# Side-chain recognition between a minibinder and a bacterial CBS domain-containing protein

Target, a bacterial CBS domain-containing protein or one domain of it: MQVKGLTPDDFAINHPAGQLGKRLTLKVADLMHSGADNPTIAGGAVWMDIVKRISDGGLGAVNIVDDAGRLAGIITDGDLRRAIQRLDPSALASLRCDEIMTRNPTVAHPELLAYDALQLMEDRPSQISVLPVVDEDRVCVGLIRLHDIVRSGL

Starting minibinder, 92 residues: LTPEEFRRSFADALAREGRFDMPDRRWLRDAIALYERHIGDLPLAALIFKGSSLLFLYVGAVENPGASEEDVEELRRMADETAARIEEKAAQ

Backbone model:
């Protein structure tokens, strides 16, 4: 393991006032995946559609939405992995989103500070690494991951 | 899952992947041919479906910078175990 000393510029970048400024200004909306990048799927979609959507989306999760675009749940690739371990493979082909999704997941709002979203993910006995993002009408508007917040420098 | 339903599931997946010649995804093409040769062996066909699902998840996880190394390796391990079981059963 190699430990590098900090330069004057490194110290200025890591100054507490700069970090505090980010904690007070960066919002979920600034970091979330939205629009075409928000991976969504309908509750009636079946196993292979779910697998393909999570794989194509590249975010490790997919938001389950109803006909009005409101959030019904979330599925992660970990959930799919556990389903493969738990279920007979012959039963998987017809398995629907609404049969395996996490209902009532922890959510974020676009105006929530990114630092507060980070706290939501870390303040649990088991880690949550991804949150659906919903507006005041619970319409699904995006997805934010722990990775996205960490990359922002918080 | 009937053999015909299984074949359709893979055919749709392969049609989408067939536009991309990705080394890690050629297995899906081979999986359909393998499934068709063993259409009367439903346990083997089910293992092929499982392996294909795991491969899709693995490729997606490798392409995801946010995925933990631990999760990616677990998907790899599960896919390798399933492939070994397919090979053992197909060799009988």
């Amino acid at each position: 393991m190699q430990v590098k000393g900090l330069t004057p510029d490194d110290f200025a970048i890591n100054h507490p006032a700069g970090q505090l400024g980010k904690r007070l200004t960066l919002k979920v909306a600034d970091l979330m995946h939205s629009g075409a990048d928000n991976p969504t799927i309908a509750g009636g979609a079946v196993w292979m559609d779910i697998v393909k959507r999570i794989s194509d989306g590249g975010l490790g999760a997919v938001n389950i939405v109803d006909d009005a675009g409101r959030l019904a749940g979330i599925i992660t690739d970990g959930d799919l992995r556990r389903a493969i371990q738990r279920l007979d493979p012959s039963a998987l082909a017809s398995l629907r989103c609404d049969e395996i999704m996490t209902r009532n997941p922890t959510v974020a709002h676009p105006e929530l500070l990114a630092y507060d979203a980070l706290q939501l993910m870390e303040d649990r006995p088991s880690q949550i690494s991804v949150l659906p993002v919903v507006d005041e009408d619970r319409v699904c508007v995006g997805l934010i991951r722990l990775h996205d917040i960490v990359r922002s420098g918080l | 899952l009937t053999p015909e339903e299984f074949r359709r599931s893979f055919a749709d997946a392969l049609a989408r992947e067939g536009r991309f010649d990705m080394p890690d995804r050629r297995w899906l093409r081979d999986a359909i041919a393998l499934y068709e040769r063993h259409i009367g062996d439903l346990p083997l066909a089910a293992l092929i479906f499982k392996g294909s699902s795991l491969l899709f998840l693995y490729v997606g996880a490798v392409e995801n910078p946010g995925a933990s190394e631990e999760d990616v390796e677990e998907l790899r391990r599960m896919a390798d175990e399933t492939a070994a079981r397919i090979e053992e059963k197909a060799a009988q």

The site centred on a hydrophobic patch formed by target W47, M48, V51, L80, I84, P89, L92 and A93. Around it lay polar target residues, including K52, S55, D56, R81, R145 and H147. Binder helix 3 covered the patch, while helices 1 and 4 and the loop after helix 3 met its borders.

The structures and the direction of every shift in binding came from computation and were never checked by experiment. Each mutant was made from the baseline, the best design up to that point, and compared with it.

## The binder's loop and N-terminus

The first mutant changed G to T at position 66, where the loop glycine only grazed target R145 and H147. It scored far below the baseline, and no reliable complex emerged. Threonine's branched side chain may have crowded the target or denied the loop a shape open to glycine.

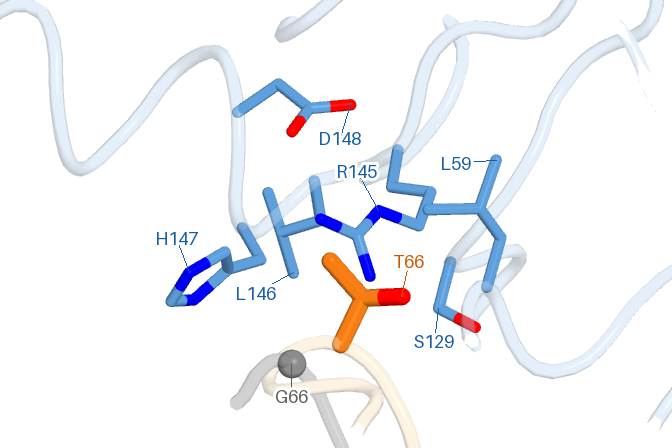
G to T at position 66, overlaid on the baseline pose near target R145 and H147, with the old side chain gray, the new one orange and target residues blue. The close-ups each come from a single predicted structure, whose polar contacts are dashed; a bond that most other predictions lack is treated as absent in the text.

Next came L to W at position 1, whose leucine had marginal contact with target A93. Predicted affinity was lower. The tryptophan did rest against A93, so the contacts left the decline unexplained, but added contact evidently did not guarantee improvement.

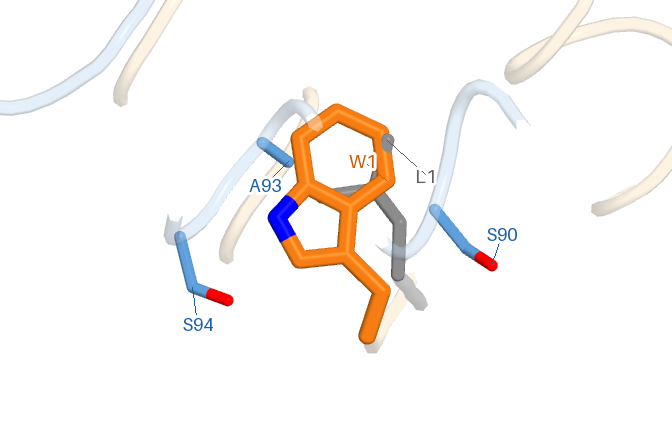
L to W at position 1, with target S90, A93 and S94.

## The hydrophobic patch and its borders

F to L at position 56 replaced a helix 3 residue that lay against target M48, V51 and K52 and made a backbone hydrogen bond with target S55. The mutant scored far below the baseline and could not be placed with confidence. Although hydrophobic, leucine probably could not cover the same surface as the broad aromatic ring.

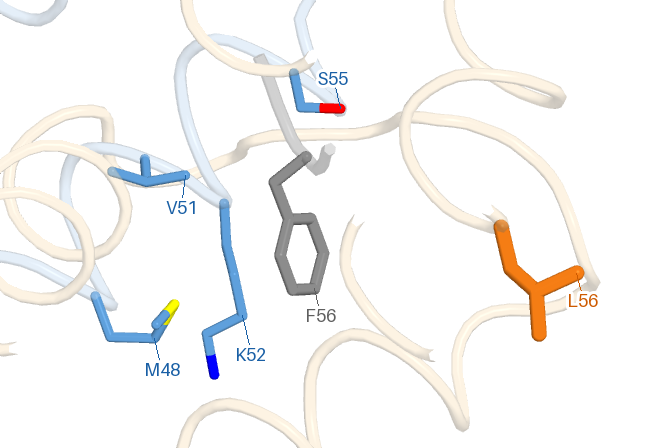
F to L at position 56, overlaid on the baseline pose among target M48, V51, K52 and S55.

In the loop, P to H at position 65 replaced a proline that brushed target H147. Predicted affinity was much lower. The histidine formed a backbone hydrogen bond with H147, but binder L57 lost its packing against target V51. A peripheral bond may have been a poor exchange for a central hydrophobic contact.

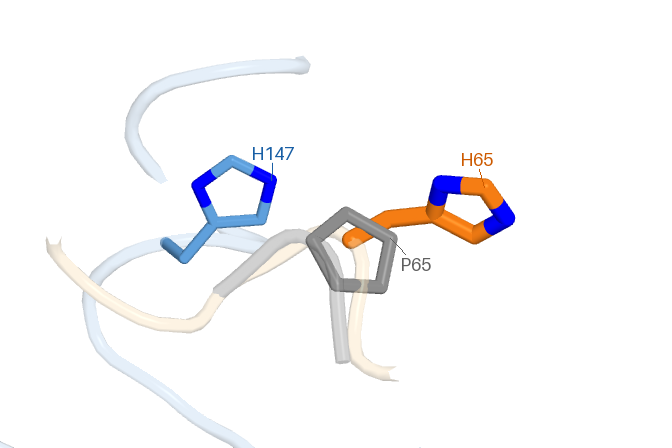
P to H at position 65, beside target H147.

K to L at position 50 altered a helix 3 lysine that leaned on target I84 and P89. This mutant scored far below the baseline, with no dependable binding pose. Leucine might seem suited to such neighbours, but lysine offers a long, flexible hydrocarbon stem with a charged tip that can remain in water. Its reach or charge may have mattered in this setting.

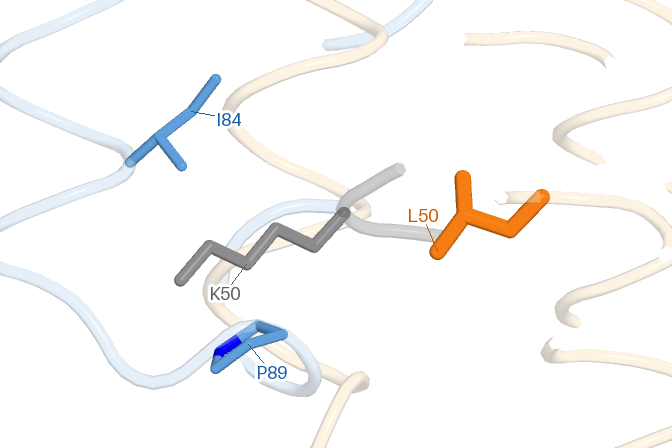
K to L at position 50, overlaid on the baseline pose near target I84 and P89.

L to F at position 1 revisited the terminal leucine and its faint contact with target A93. Predicted affinity was far lower, and the binder's placement became uncertain. Both aromatic replacements had thus fared worse than leucine, for no reason apparent in the contacts.

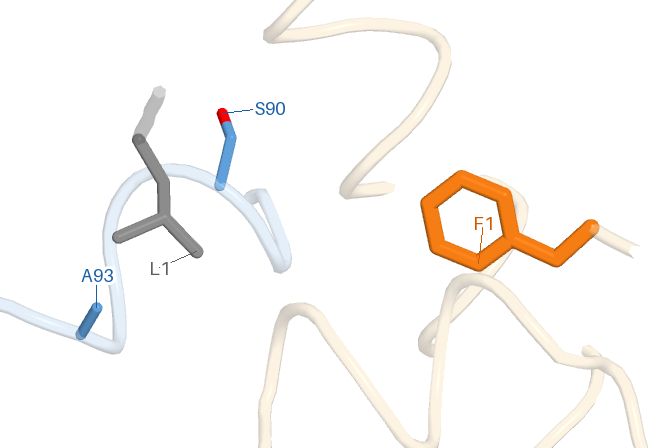
L to F at position 1, overlaid on the baseline pose near target S90 and A93.

F to N at position 49 exchanged a helix 3 ring that touched target W47, M48, L92 and A93. The result scored far below the baseline and gave no trustworthy complex. A small polar amide probably left this nonpolar surface poorly covered and was itself costly to bury.

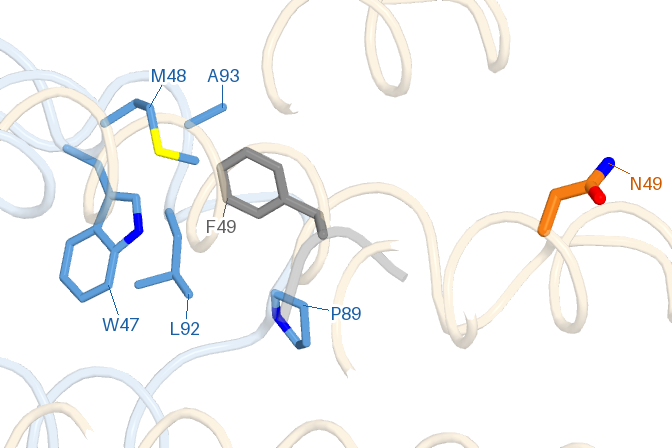
F to N at position 49, overlaid on the baseline pose among target W47, M48, L92 and A93.

## The polar rim and neighbouring helices

One mutant combined D to F at position 12, K to Y at position 50 and L to F at position 75. D12 had formed a salt bridge with target K52, K50 had touched target I84 and P89, and L75 had rested on target R81. Predicted affinity was much lower, with no clear pose. The lost charges or the added aromatic bulk could have been responsible, but their effects could not be separated.

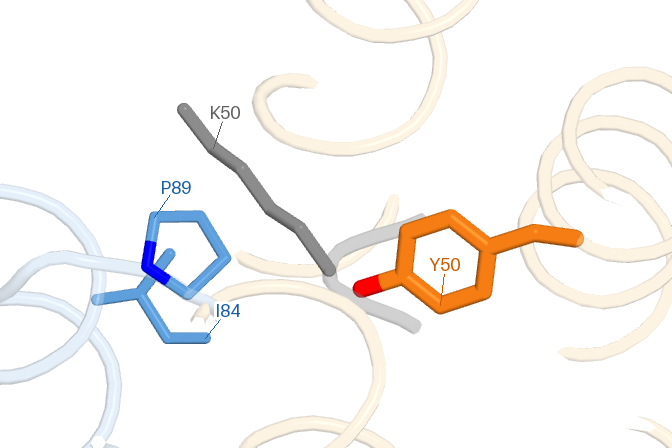
K to Y at position 50, overlaid on the baseline pose near target I84 and P89.

Another joined S to D at position 53, P to L at position 65 and D to N at position 71. S53 had packed against and hydrogen-bonded to target W47, P65 had skimmed target H147, and D71 had formed a salt bridge with target R81. The mutant scored far below the baseline and lacked a reliable pose. Burying a carboxylate beside W47 was one plausible cost, and neutralising D71 another.

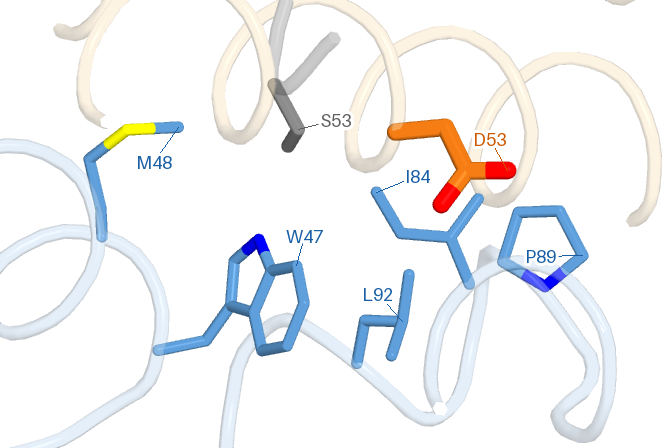
S to D at position 53, overlaid on the baseline pose near target W47, M48 and I84.

P to D at position 65 was then made alone, replacing the proline that lightly touched target H147. It scored above the baseline and became the new baseline. The aspartate formed salt bridges with target R145 and R151, plus a backbone hydrogen bond with H147. Histidine had also made such a hydrogen bond, so the gain most likely came from placing a negative charge beside two arginines.

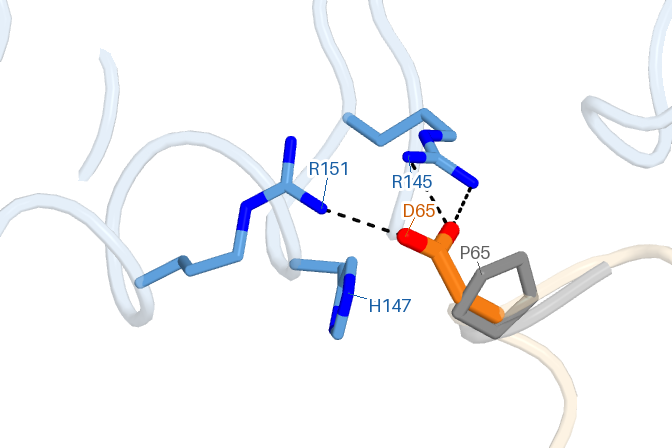
P to D at position 65, with target R145, H147 and R151.

With D65 retained, the next mutant added M to P at position 22, L to E at position 47 and R to Q at position 77. None of the old residues touched the target consistently. Predicted affinity was higher, and all three changes entered the baseline. The new residues made no steady target contact either. However, binder R19 gained hydrogen bonds to the backbone and side chain of target S55 and a salt bridge with target D56, while binder G60 lost a backbone hydrogen bond to S55. The benefit may have been indirect, through the positioning of helix 1, and could not be assigned to any one change.

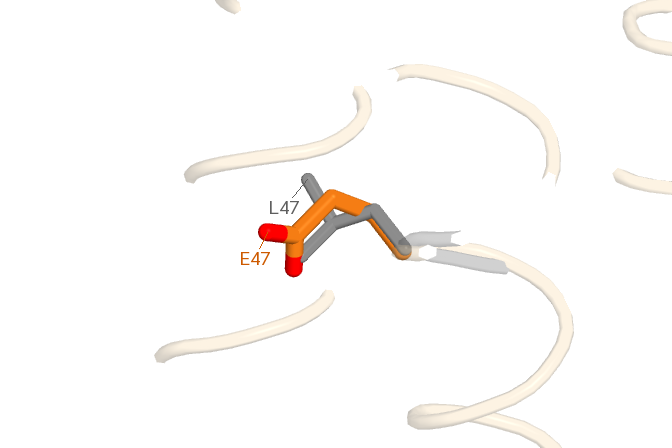
L to E at position 47, with no target residue near enough to be drawn.

## Along helix 3 and its flanks

K to L at position 50 was combined with L to V at position 54 and A to H at position 79. K50 and L54 had both contacted target I84, with K50 also reaching target P89, while A79 had no regular target partner. The mutant scored far below the baseline, and its pose was unresolved. Shortening two side chains over I84 may have loosened the packing, though the histidine could also have contributed.

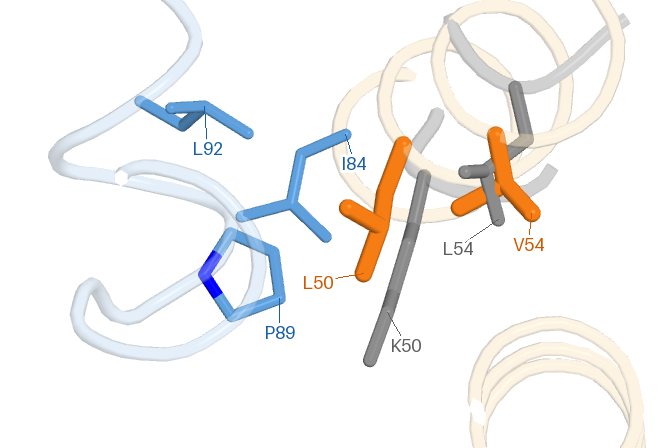
K to L at position 50 and L to V at position 54, with target I84, P89 and L92.

A to V at position 45 and E to K at position 87 next accompanied K to L at position 50. Of the old residues, only K50 had steady contacts, with target I84 and P89. Predicted affinity was far lower, and no convincing complex formed. The earlier single mutant made the loss of K50 a likely contributor, without clearing the other changes.

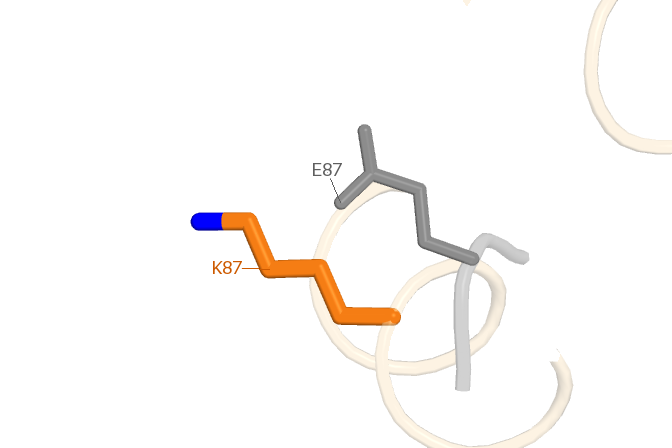
E to K at position 87, overlaid on the baseline pose, with no target residue near enough to be drawn.

Another combination was D to E at position 24, K to L at position 50 and E to R at position 63. D24 had no lasting target contact, K50 lay on target I84 and P89, and E63 just reached target S55 and G58. The mutant scored about level with the baseline and was not carried forward. L50 retained the contact with I84 only. R63 packed against target D56 and hydrogen-bonded to the backbones of S55 and D56. Binder G60 regained its bond to S55 and binder D71 packed against target R81, while binder R19 lost its bonds to S55. The new arginine contacts may have offset a cost at position 50, although R63 was never tested alone.

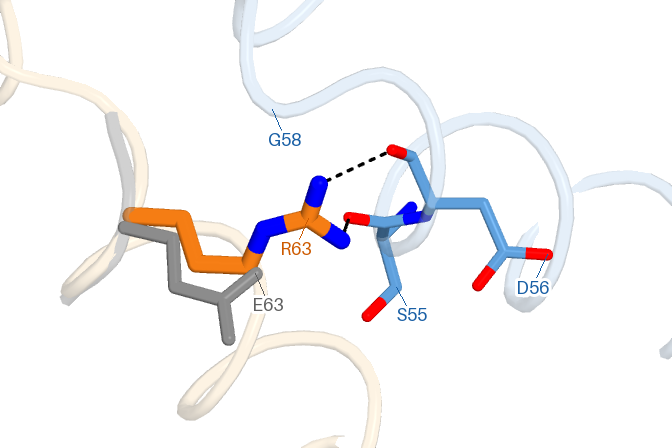
E to R at position 63, with target S55, D56 and G58.

F to Y at position 49 came with D to P at position 65 and E to D at position 74. F49 had covered target W47, M48, L92 and A93. D65 had bridged target R145 and R151 and bonded to target H147, and E74 had both packed and paired its charge with target R81. Predicted affinity was much lower. Y49 kept the ring's contacts except L92, P65 merely rested on H147, and the shorter D74 scarcely reached R81. Binder R25 replaced binder R16 in a salt bridge with target D56, and binder R19 lost its bonds to target S55. Losing the salt bridges to the target's arginines probably mattered, but no single change could be blamed.

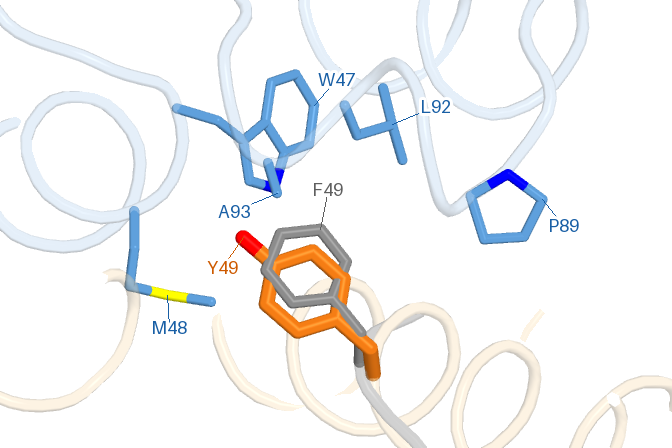
F to Y at position 49, with target W47, M48, P89, L92 and A93.

S to E at position 9, A to M at position 46 and G to T at position 60 were made together. A46 had sat against target P89, while S9 grazed target M48 and binder G60 grazed target S55 and G58. The mutant scored far below the baseline, without a credible pose. Each change enlarged a small residue near the target, so crowding was a reasonable explanation.

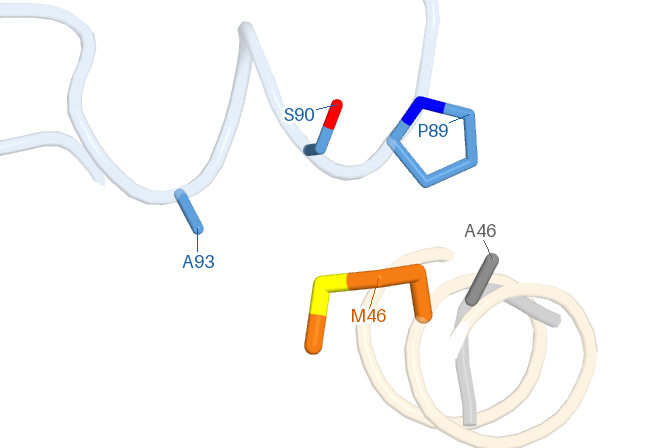
A to M at position 46, with target P89, S90 and A93.

K to L at position 50 was also made alone in the current baseline, where the lysine still lay across target I84 and P89. Predicted affinity was far lower, and the pose was again uncertain. This supported the inference that the changes at position 24, position 63 or both had compensated for the leucine earlier.

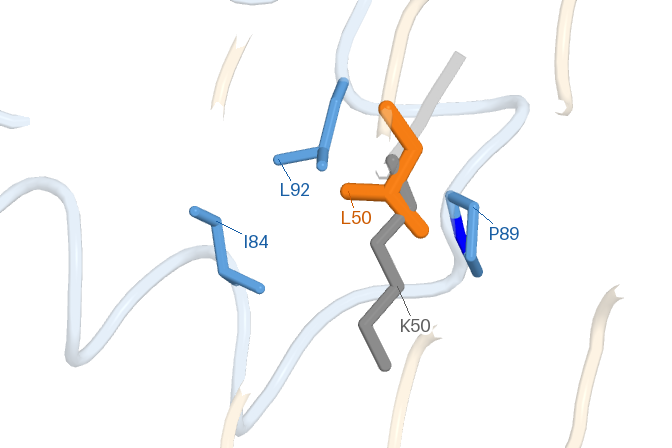
K to L at position 50, with target I84, P89 and L92.

## The whole interface

The best design scored far above the start and had a confidently predicted interface. It carried P to D at position 65, M to P at position 22, L to E at position 47 and R to Q at position 77.

Final sequence: LTPEEFRRSFADALAREGRFDPPDRRWLRDAIALYERHIGDLPLAAEIFKGSSLLFLYVGAVENDGASEEDVEELRQMADETAARIEEKAAQ

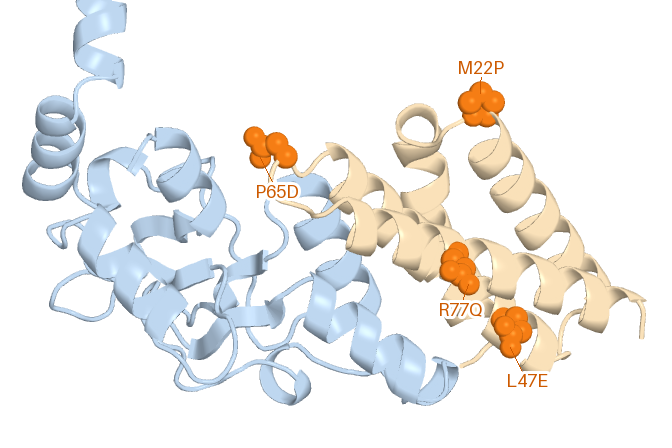
The final complex, with the target pale blue, the binder pale orange and side chains that differ from the start as orange spheres.

The predictions favoured a binder whose helix 3 covered the target's hydrophobic patch, with phenylalanines at positions 49 and 56 and a long lysine at position 50 over target I84 and P89. Binder L54 and L57 completed the packing, alongside small residues at positions 46, 53 and 60, though none of these was tested alone.

Around that centre, the predictions favoured complementary charge. The clearest case was aspartate at binder position 65, facing target R145 and R151. The final model also paired binder E74 with target R81, against which binder L75 and M78 packed, and set binder R16 and R19 against target D56, with R19 also bonding to target S55.

They disfavoured replacing the central rings with smaller side chains, swapping K50 for leucine without compensation, putting threonine at position 66 or histidine at position 65, and adding aromatic bulk at position 1.